Researcher: The target is 6-carboxy-5,6,7,8-tetrahydropterin synthase, with this sequence: MIYITRKASFNAAHKLSRPDWTEAQNTEVYGKCANPNWHGHNYQLYVTVKGEINPETGFLVDLKWLKDITNTYVVDKIDHKNLNLDVDFMKGKLASTENLAIAIWEELVNLIAESGAQLHSIKIYETENNFVEYFGQ

The starting minibinder is: VIRYEVEKDTVFIFKKDEDGDEIIISFPLEDALDLLEVALRTYGTEYDDDGVRPPSEEEMERAVAEVEALARR

Modelled complex:
Amino acid sequence: MIYITRKASFNAAHKLSRPDWTEAQNTEVYGKCANPNWHGHNYQLYVTVKGEINPETGFLVDLKWLKDITNTYVVDKIDHKNLNLDVDFMKGKLASTENLAIAIWEELVNLIAESGAQLHSIKIYETENNFVEYFGQ
Amino acid sequence: VIRYEVEKDTVFIFKKDEDGDEIIISFPLEDALDLLEVALRTYGTEYDDDGVRPPSEEEMERAVAEVEALARR
């Protein structure tokens, strides 16, 4: 079993808000993260795939391909955008880092499975010391 | 130079792509006898200002000898 992790970076604005709550209710629950003016993070994304080396190709996955699908389906959709307003795969979801990790998993899992590899995890650092890691379960 | 580490019975190979993005290849230390050389030949290339540089034969021999010695303990 071989594991391959690619790191990517993007920045995005977000806030934590339920649209069916008042501003006071959102502030009580989410605190500063509910600021109506949004706030931004420089996210670090780690996409980890796993599997066996394919005897016909000599590799688990083409690294250029993995970069290209991550950029096309995830990074280019998020970078310099607003998670609440501008990212289609986040529509209807609380813009938490946990939900971002789950949504990114859902965008990539089938593409990676079609390559013959398996998506192992999505890890997102919201700050240097705060991260979420999602394993698809 | 090949960048690798062994930590908690896992082998890690570190590289950067042409844009400087970090890539990490890993596998269990117990699999190093079967996987290390092919992983280094397939994924162990470096990107620098002059393009893609494969590992030298000396770098390969040193890395393989060190990791295999750890795997046999």

How does it sit?

Modeller: Every structure and outcome here is a computed prediction, with no laboratory measurement behind it. The binder's third strand pairs with a target strand, E22, I24 and S26 making backbone hydrogen bonds to target K7, T5 and Y3. Binder I23, I25 and F27 lie against target R6, L63, I4 and I2, while binder D17, D19 and D21 form salt bridges at the basic patch of target R6 and K67.

The binder's first helix lays L35, V38, T42 and Y43 over target I2, I53, F59, I4 and L63. Its Y43 also hydrogen-bonds to the backbone of target loop residues L60 and V61.

Researcher: With that design as the reference, the first round swaps binder residues E46D+V52P. Neither the helix glutamate nor the loop valine has a steady target contact.

Modeller: The pair is predicted to improve binding greatly and becomes the reference. Neither new residue holds a contact, and binder I25 slips off target I4, so contacts don't explain the gain. Proline may stiffen the loop, but the swaps aren't tested separately.

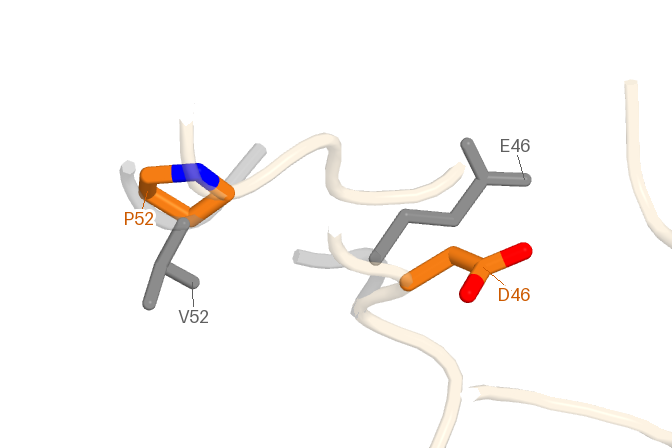
E46D+V52P, with old side chains gray and new ones orange; target residues, blue in these close-ups, are too distant to appear. Only one of the repeated predictions is pictured each time, with dashes for its possible hydrogen bonds; the text follows the consensus of the predictions, so the two can differ.

Researcher: Next is T42Q+Y43F, in the first helix. T42 touches target F59 and hydrogen-bonds to the G58 backbone. Y43 covers target I4, F59 and L63 and bonds to the L60 and V61 backbone.

Modeller: The predicted effect is positive, and both swaps are kept. Q42 takes over the bonds to target L60 and V61 and rests on I4 and F59, while F43 only grazes L63. Binder T45 now meets target F59 and D62, and I25 regains I4, though D21 loses its salt bridges. Glutamine's amide can both donate and accept hydrogen bonds, which probably suits this exposed backbone.

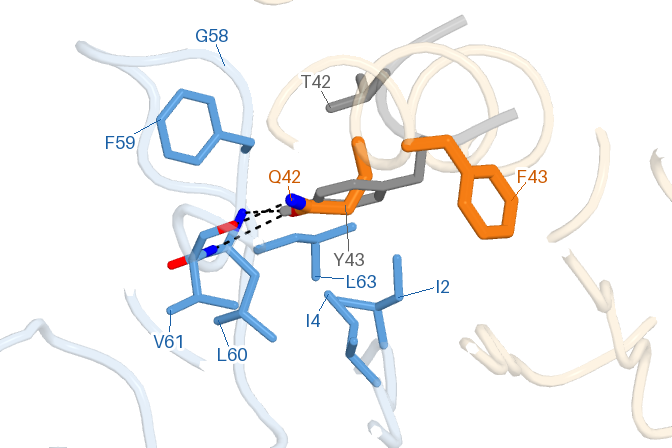
T42Q+Y43F beside target I4, F59, L60, V61 and L63.

Researcher: What about P28A+D34R+L35Y+Y47Q? P28 and L35 brush target M1, Y47 brushes target K64, and D34 has no lasting partner.

Modeller: These are predicted to stabilize the complex, and all four enter the reference. Y35 lies against target M1, I2 and I53 and hydrogen-bonds to E52 and the M1 backbone. A28 and R34 hold no contact, and Q47 still skims target K64. A ring with a polar tip suits this partly greasy, partly polar spot, making tyrosine a plausible contributor, though it isn't isolated.

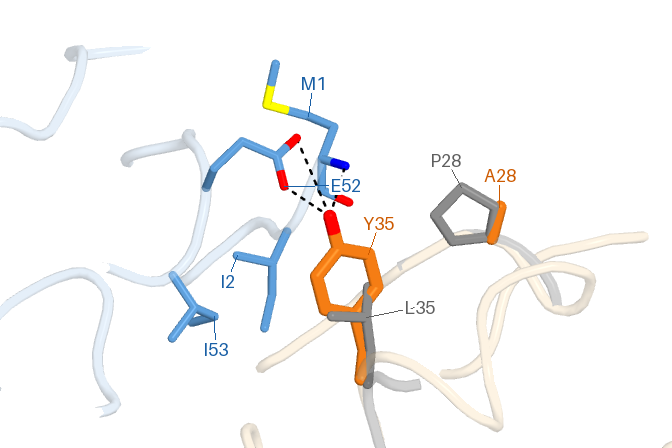
L35Y and P28A with target M1, I2, E52 and I53.

Researcher: V1G+P54E changes loop residues that have no regular contact with the target.

Modeller: Predicted binding is essentially unchanged, so the reference stays. G1 and E54 find no partners either, which is probably why they matter little.

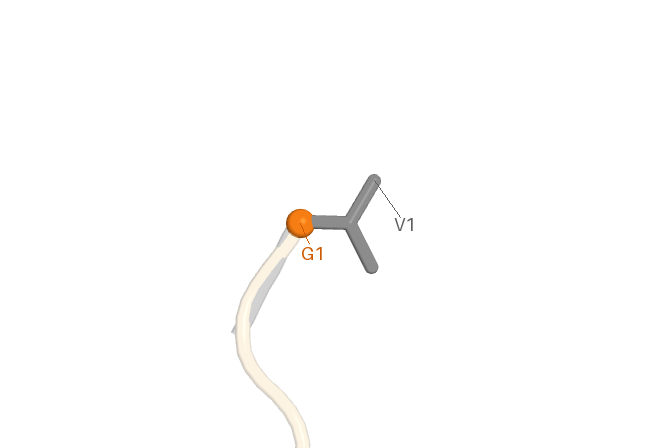
V1G, with no target residue close enough to draw.

Researcher: Now D17N+I25D. D17 forms salt bridges with target R6 and K67, and I25 sits against target I2 and I4.

Modeller: This is expected to hurt badly. The variant has no reliable placement, so its contacts can't be read. Asparagine removes a charge facing the basic patch, and aspartate would put one against hydrocarbon. Either could be responsible.

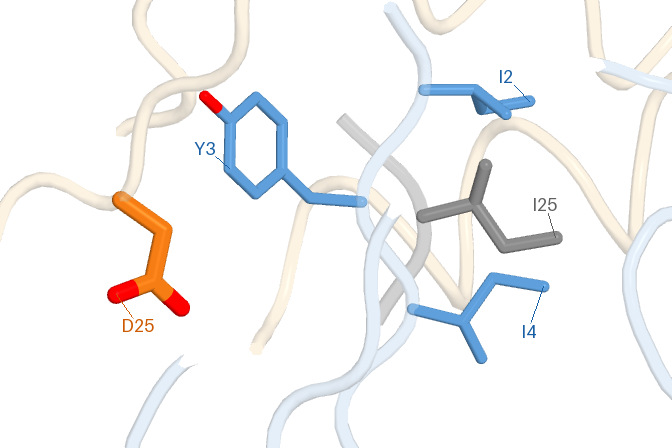
I25D near target I2, Y3 and I4, with the variant laid onto the earlier design's pose.

Researcher: And R34P+D46N? R34 makes no steady contact, but in the current reference D46 pairs with target R6 and leans on L63.

Modeller: Together they are predicted to impair binding. Neither new residue engages the target. Binder I25 and Q42 also leave target I4, and T45 leaves F59. Proline within a helix removes a backbone hydrogen bond and may distort it, although the change at 46 could contribute too.

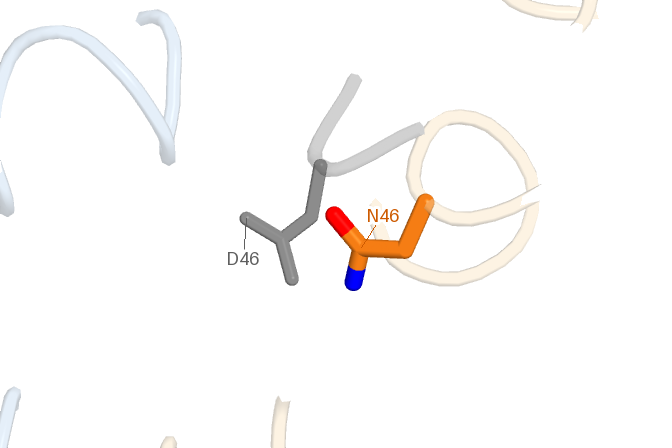
D46N, with the old binder laid onto the new pose and no target residue near enough to draw.

Researcher: Take E22A+I25F+R41K+F43W. E22 pairs with the target K7 backbone, I25 covers target I2 and I4, R41 bonds to the target G58 backbone, and F43 grazes target L63.

Modeller: The predicted effect is negative. A22 keeps the strand pairing and W43 reaches target L63 and K64, but F25 loses I2 and K41 scarcely meets G58. Binder Q42 gives up target I4 and L60, and T45 gives up F59. The larger rings may be pushing the helix out of position.

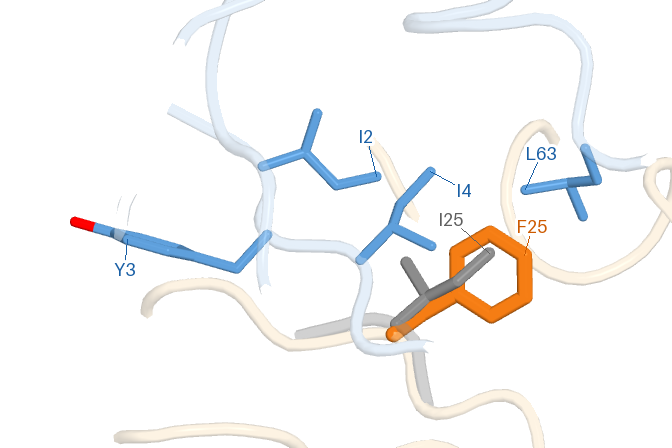
I25F among target I2, Y3, I4 and L63.

Researcher: D50S+M60V alters a loop and the second helix, at positions without steady target contacts.

Modeller: No real shift in binding is predicted, and the swaps aren't kept. Both positions remain unengaged. Binder R41 settles against target G58, apparently to little effect.

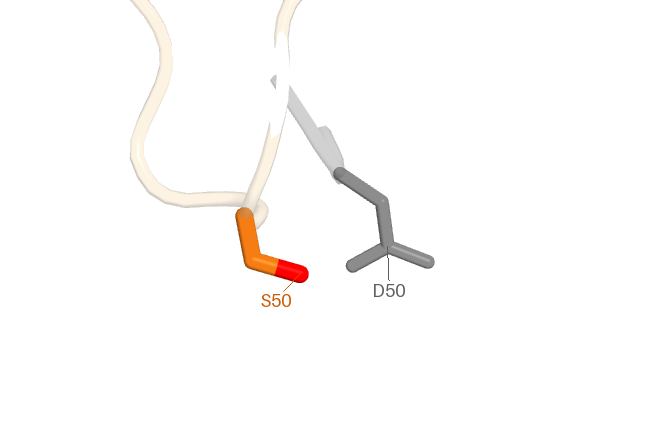
D50S, with no target residue within drawing range.

Researcher: Then D17N+E22T+R34M+F43K. D17 bridges to target R6 and K67, E22 pairs with target K7, R34 is free, and F43 lightly touches target L63.

Modeller: That set is predicted to destabilize the complex severely, leaving no trustworthy pose. Removing an acid and adding a lysine near a basic target surface may be unfavorable. D17N has now appeared in two heavy losses, but never alone.

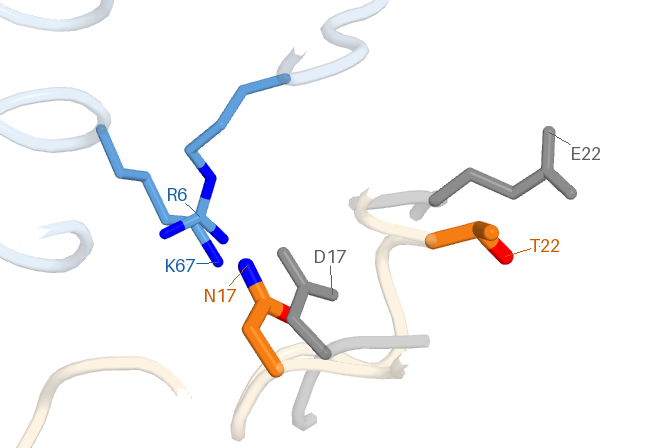
E22T and D17N with target R6 and K67, the variant overlaid on the earlier design's pose.

Researcher: How does V38L+D46A fare? V38 rests on target I53, and D46 contacts target R6 and L63.

Modeller: The predicted effect is neutral, and the reference stands. L38 still meets target I53, though binder Y35 no longer does. A46 keeps target L63 without the salt bridge, while binder D21 picks up target K67 and P52 picks up G58. The bridge from 46 therefore looks dispensable, which shifts suspicion in R34P+D46N toward the proline.

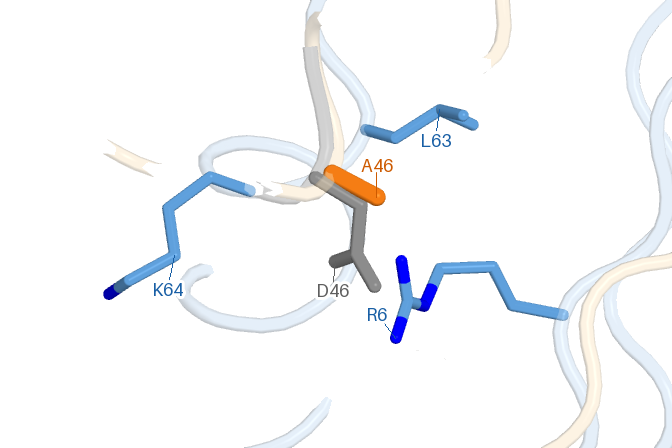
D46A beside target R6, L63 and K64.

Researcher: Consider D21Y+I25K+F27L+Q42W. D21 skims target K7 and S9, I25 covers target I2 and I4, and F27 touches I2. Q42 rests on target I4 and F59 and bonds to the L60 and V61 backbone.

Modeller: A large drop in binding is predicted, with no dependable pose. Lysine would bring charge onto the hydrophobic patch, and tryptophan is probably too bulky to stand in for glutamine. Blame can't be divided among the four.

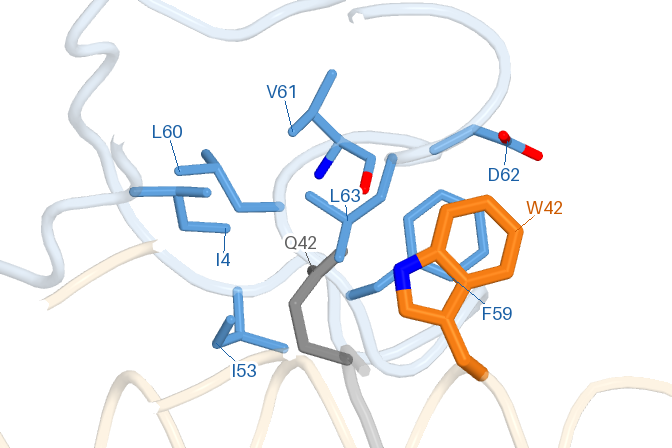
Q42W near target I4, F59, L60, V61 and L63, with the variant placed on the earlier design's pose.

Researcher: What of I24T+R41L+D46W+D48W? I24 pairs with the target T5 backbone, R41 bonds to target G58, D46 contacts target R6 and L63, and D48 brushes target K64.

Modeller: These are expected to hurt. T24 keeps its pairing, L41 loses the hydrogen bond, and W48 finds no partner. W46 spreads across target L63, K64 and K67, but binder T45 loses target D62 and K64, and I25 loses I4. The tryptophan's new packing may come at its neighbor's expense.

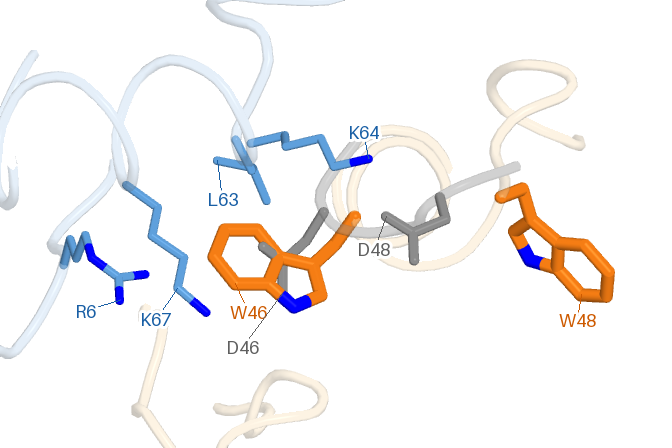
D46W and D48W with target R6, L63, K64 and K67.

Researcher: Next, F43Y+T45V. F43 just reaches target L63. T45 lies against target F59 and D62 and hydrogen-bonds to the backbone of L63 and K64.

Modeller: The pair is predicted to impair binding sharply. Y43 reclaims its original contacts, including the target L60 and V61 backbone, while Q42 loses those bonds and V45 disengages. Positions 42 and 43 seem to compete for one site. Valine also resembles threonine in shape but lacks the hydroxyl, which may have helped secure the helix.

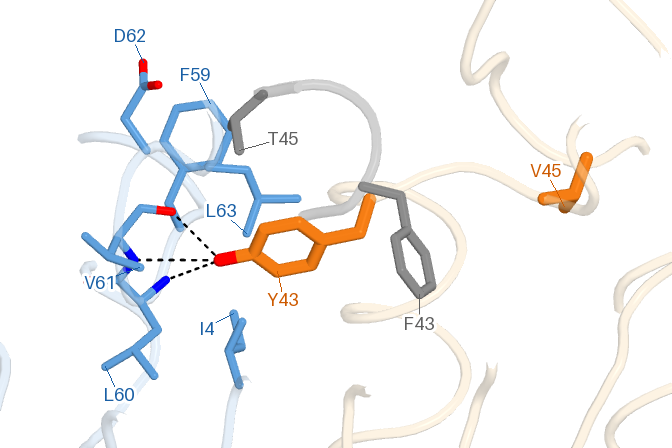
F43Y+T45V along target I4 and F59 through L63.

Researcher: And S26V+F27L+Q42Y+P52Y? S26 pairs with the target Y3 backbone and F27 touches target I2. Q42 binds the target's I4, F59, L60 and V61, and P52 now rests on target F59.

Modeller: The predicted effect is strongly negative, and the binder's placement becomes uncertain. Tyrosines might crowd the area around target F59. This round also shares F27L and a large ring at 42 with an earlier steep loss, so either could be involved.

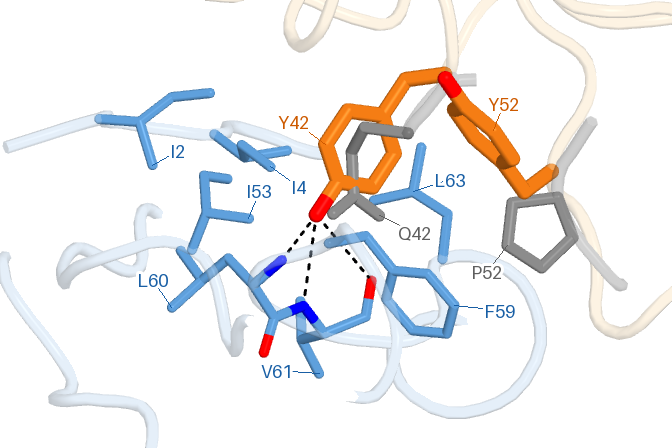
Q42Y and P52Y around target I4, I53, F59, L60 and V61.

Researcher: Now E22R+I24A+F27V+F43L. E22 and I24 pair with the backbone of target K7 and T5, F27 meets target I2, and F43 grazes target L63.

Modeller: This is predicted to destabilize the complex greatly, and no credible pose emerges. Three hydrophobic side chains shrink, alanine favors strands less than isoleucine does, and arginine lands near target K7. Any of these might weaken the association.

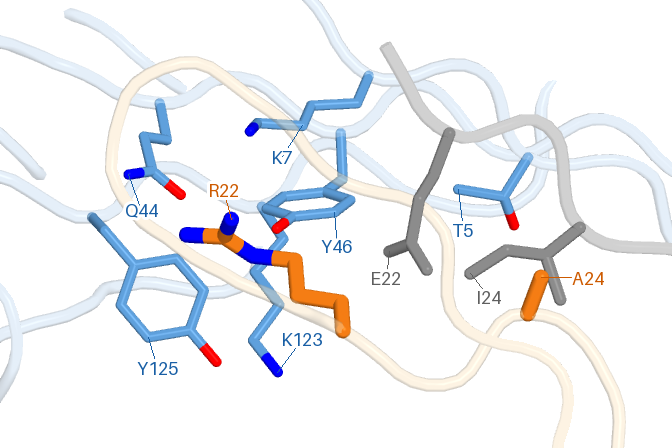
E22R and I24A near target T5, K7, Y46 and K123, with the variant superimposed on the earlier design's pose.

Researcher: What about E22L+I24V, at those same positions pairing with target K7 and T5?

Modeller: It is expected neither to help nor to hurt, so the reference holds. Both backbone pairings survive, and L22 also leans on target K7. Main-chain bonds can presumably persist with various side chains, provided the strand keeps its shape.

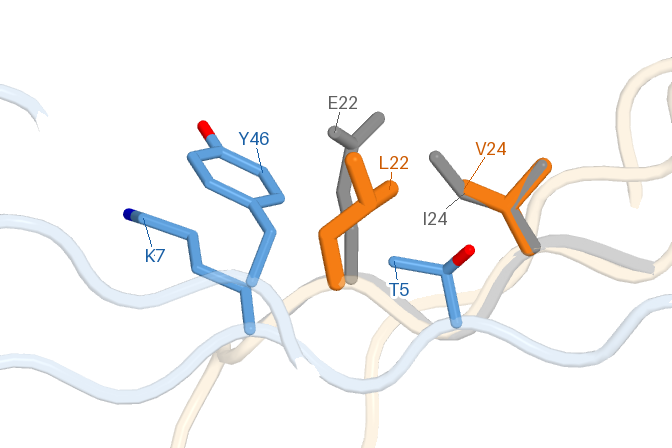
E22L+I24V opposite target T5, K7 and Y46.

Researcher: Then I24L+Y35M+F43Y+D46G. I24 pairs with target T5, and Y35 engages target M1, I2, E52 and I53. F43 brushes target L63, and D46 contacts target R6 and L63.

Modeller: These are expected to hurt a great deal, and the pose is too uncertain to interpret. Methionine can't supply tyrosine's hydroxyl bonds, glycine may loosen the helix, and Y43 could again compete with Q42. Their separate effects are unknown.

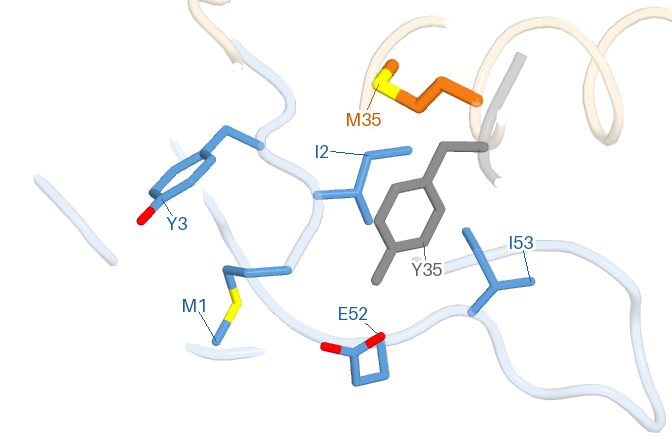
Y35M by target M1, I2, E52 and I53, with the variant laid onto the earlier design's pose.

Researcher: Which design comes out best overall?

Modeller: The reference from round three, carrying P28A+D34R+L35Y+T42Q+Y43F+E46D+Y47Q+V52P. Its interface is modelled confidently, and it is predicted to bind far better than the start. Its sequence is: VIRYEVEKDTVFIFKKDEDGDEIIISFALEDALRYLEVALRQFGTDQDDDGPRPPSEEEMERAVAEVEALARR

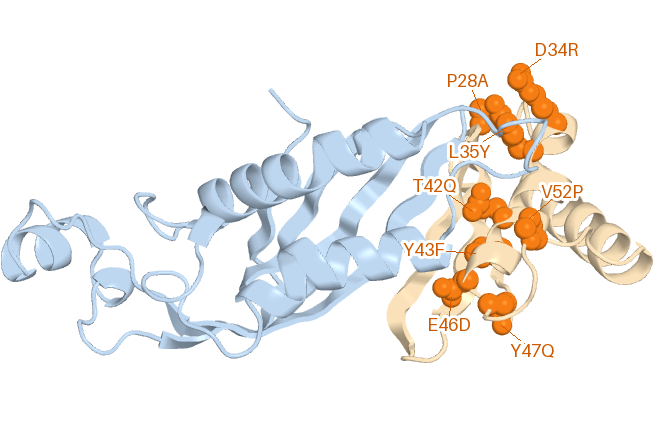
The final complex, target pale blue and binder pale orange, with side chains that differ from the start as orange spheres.

Researcher: So what does this target want from a binder?

Modeller: The predictions favor a strand paired with target Y3, T5 and K7 through binder positions 26, 24 and 22, with some side-chain freedom at the latter two. They favor hydrophobic I23, I25 and F27 against target L63, I4 and I2, and acids at 17 and 19 facing the R6 and K67 patch.

In the helix, they favor tyrosine at 35 by target M1 and E52, and valine or leucine at 38 on target I53. The target's loop is best met by R41, Q42 and T45, which hydrogen-bond to its backbone, with phenylalanine at 43 leaving room for Q42 and proline at 52 resting on target F59.

They disfavor charge at 25, smaller side chains at 27, large rings at 42, tyrosine at 43 alongside Q42, valine at 45 and proline within the helix. Because every swap comes with others, these preferences remain inferences from combinations.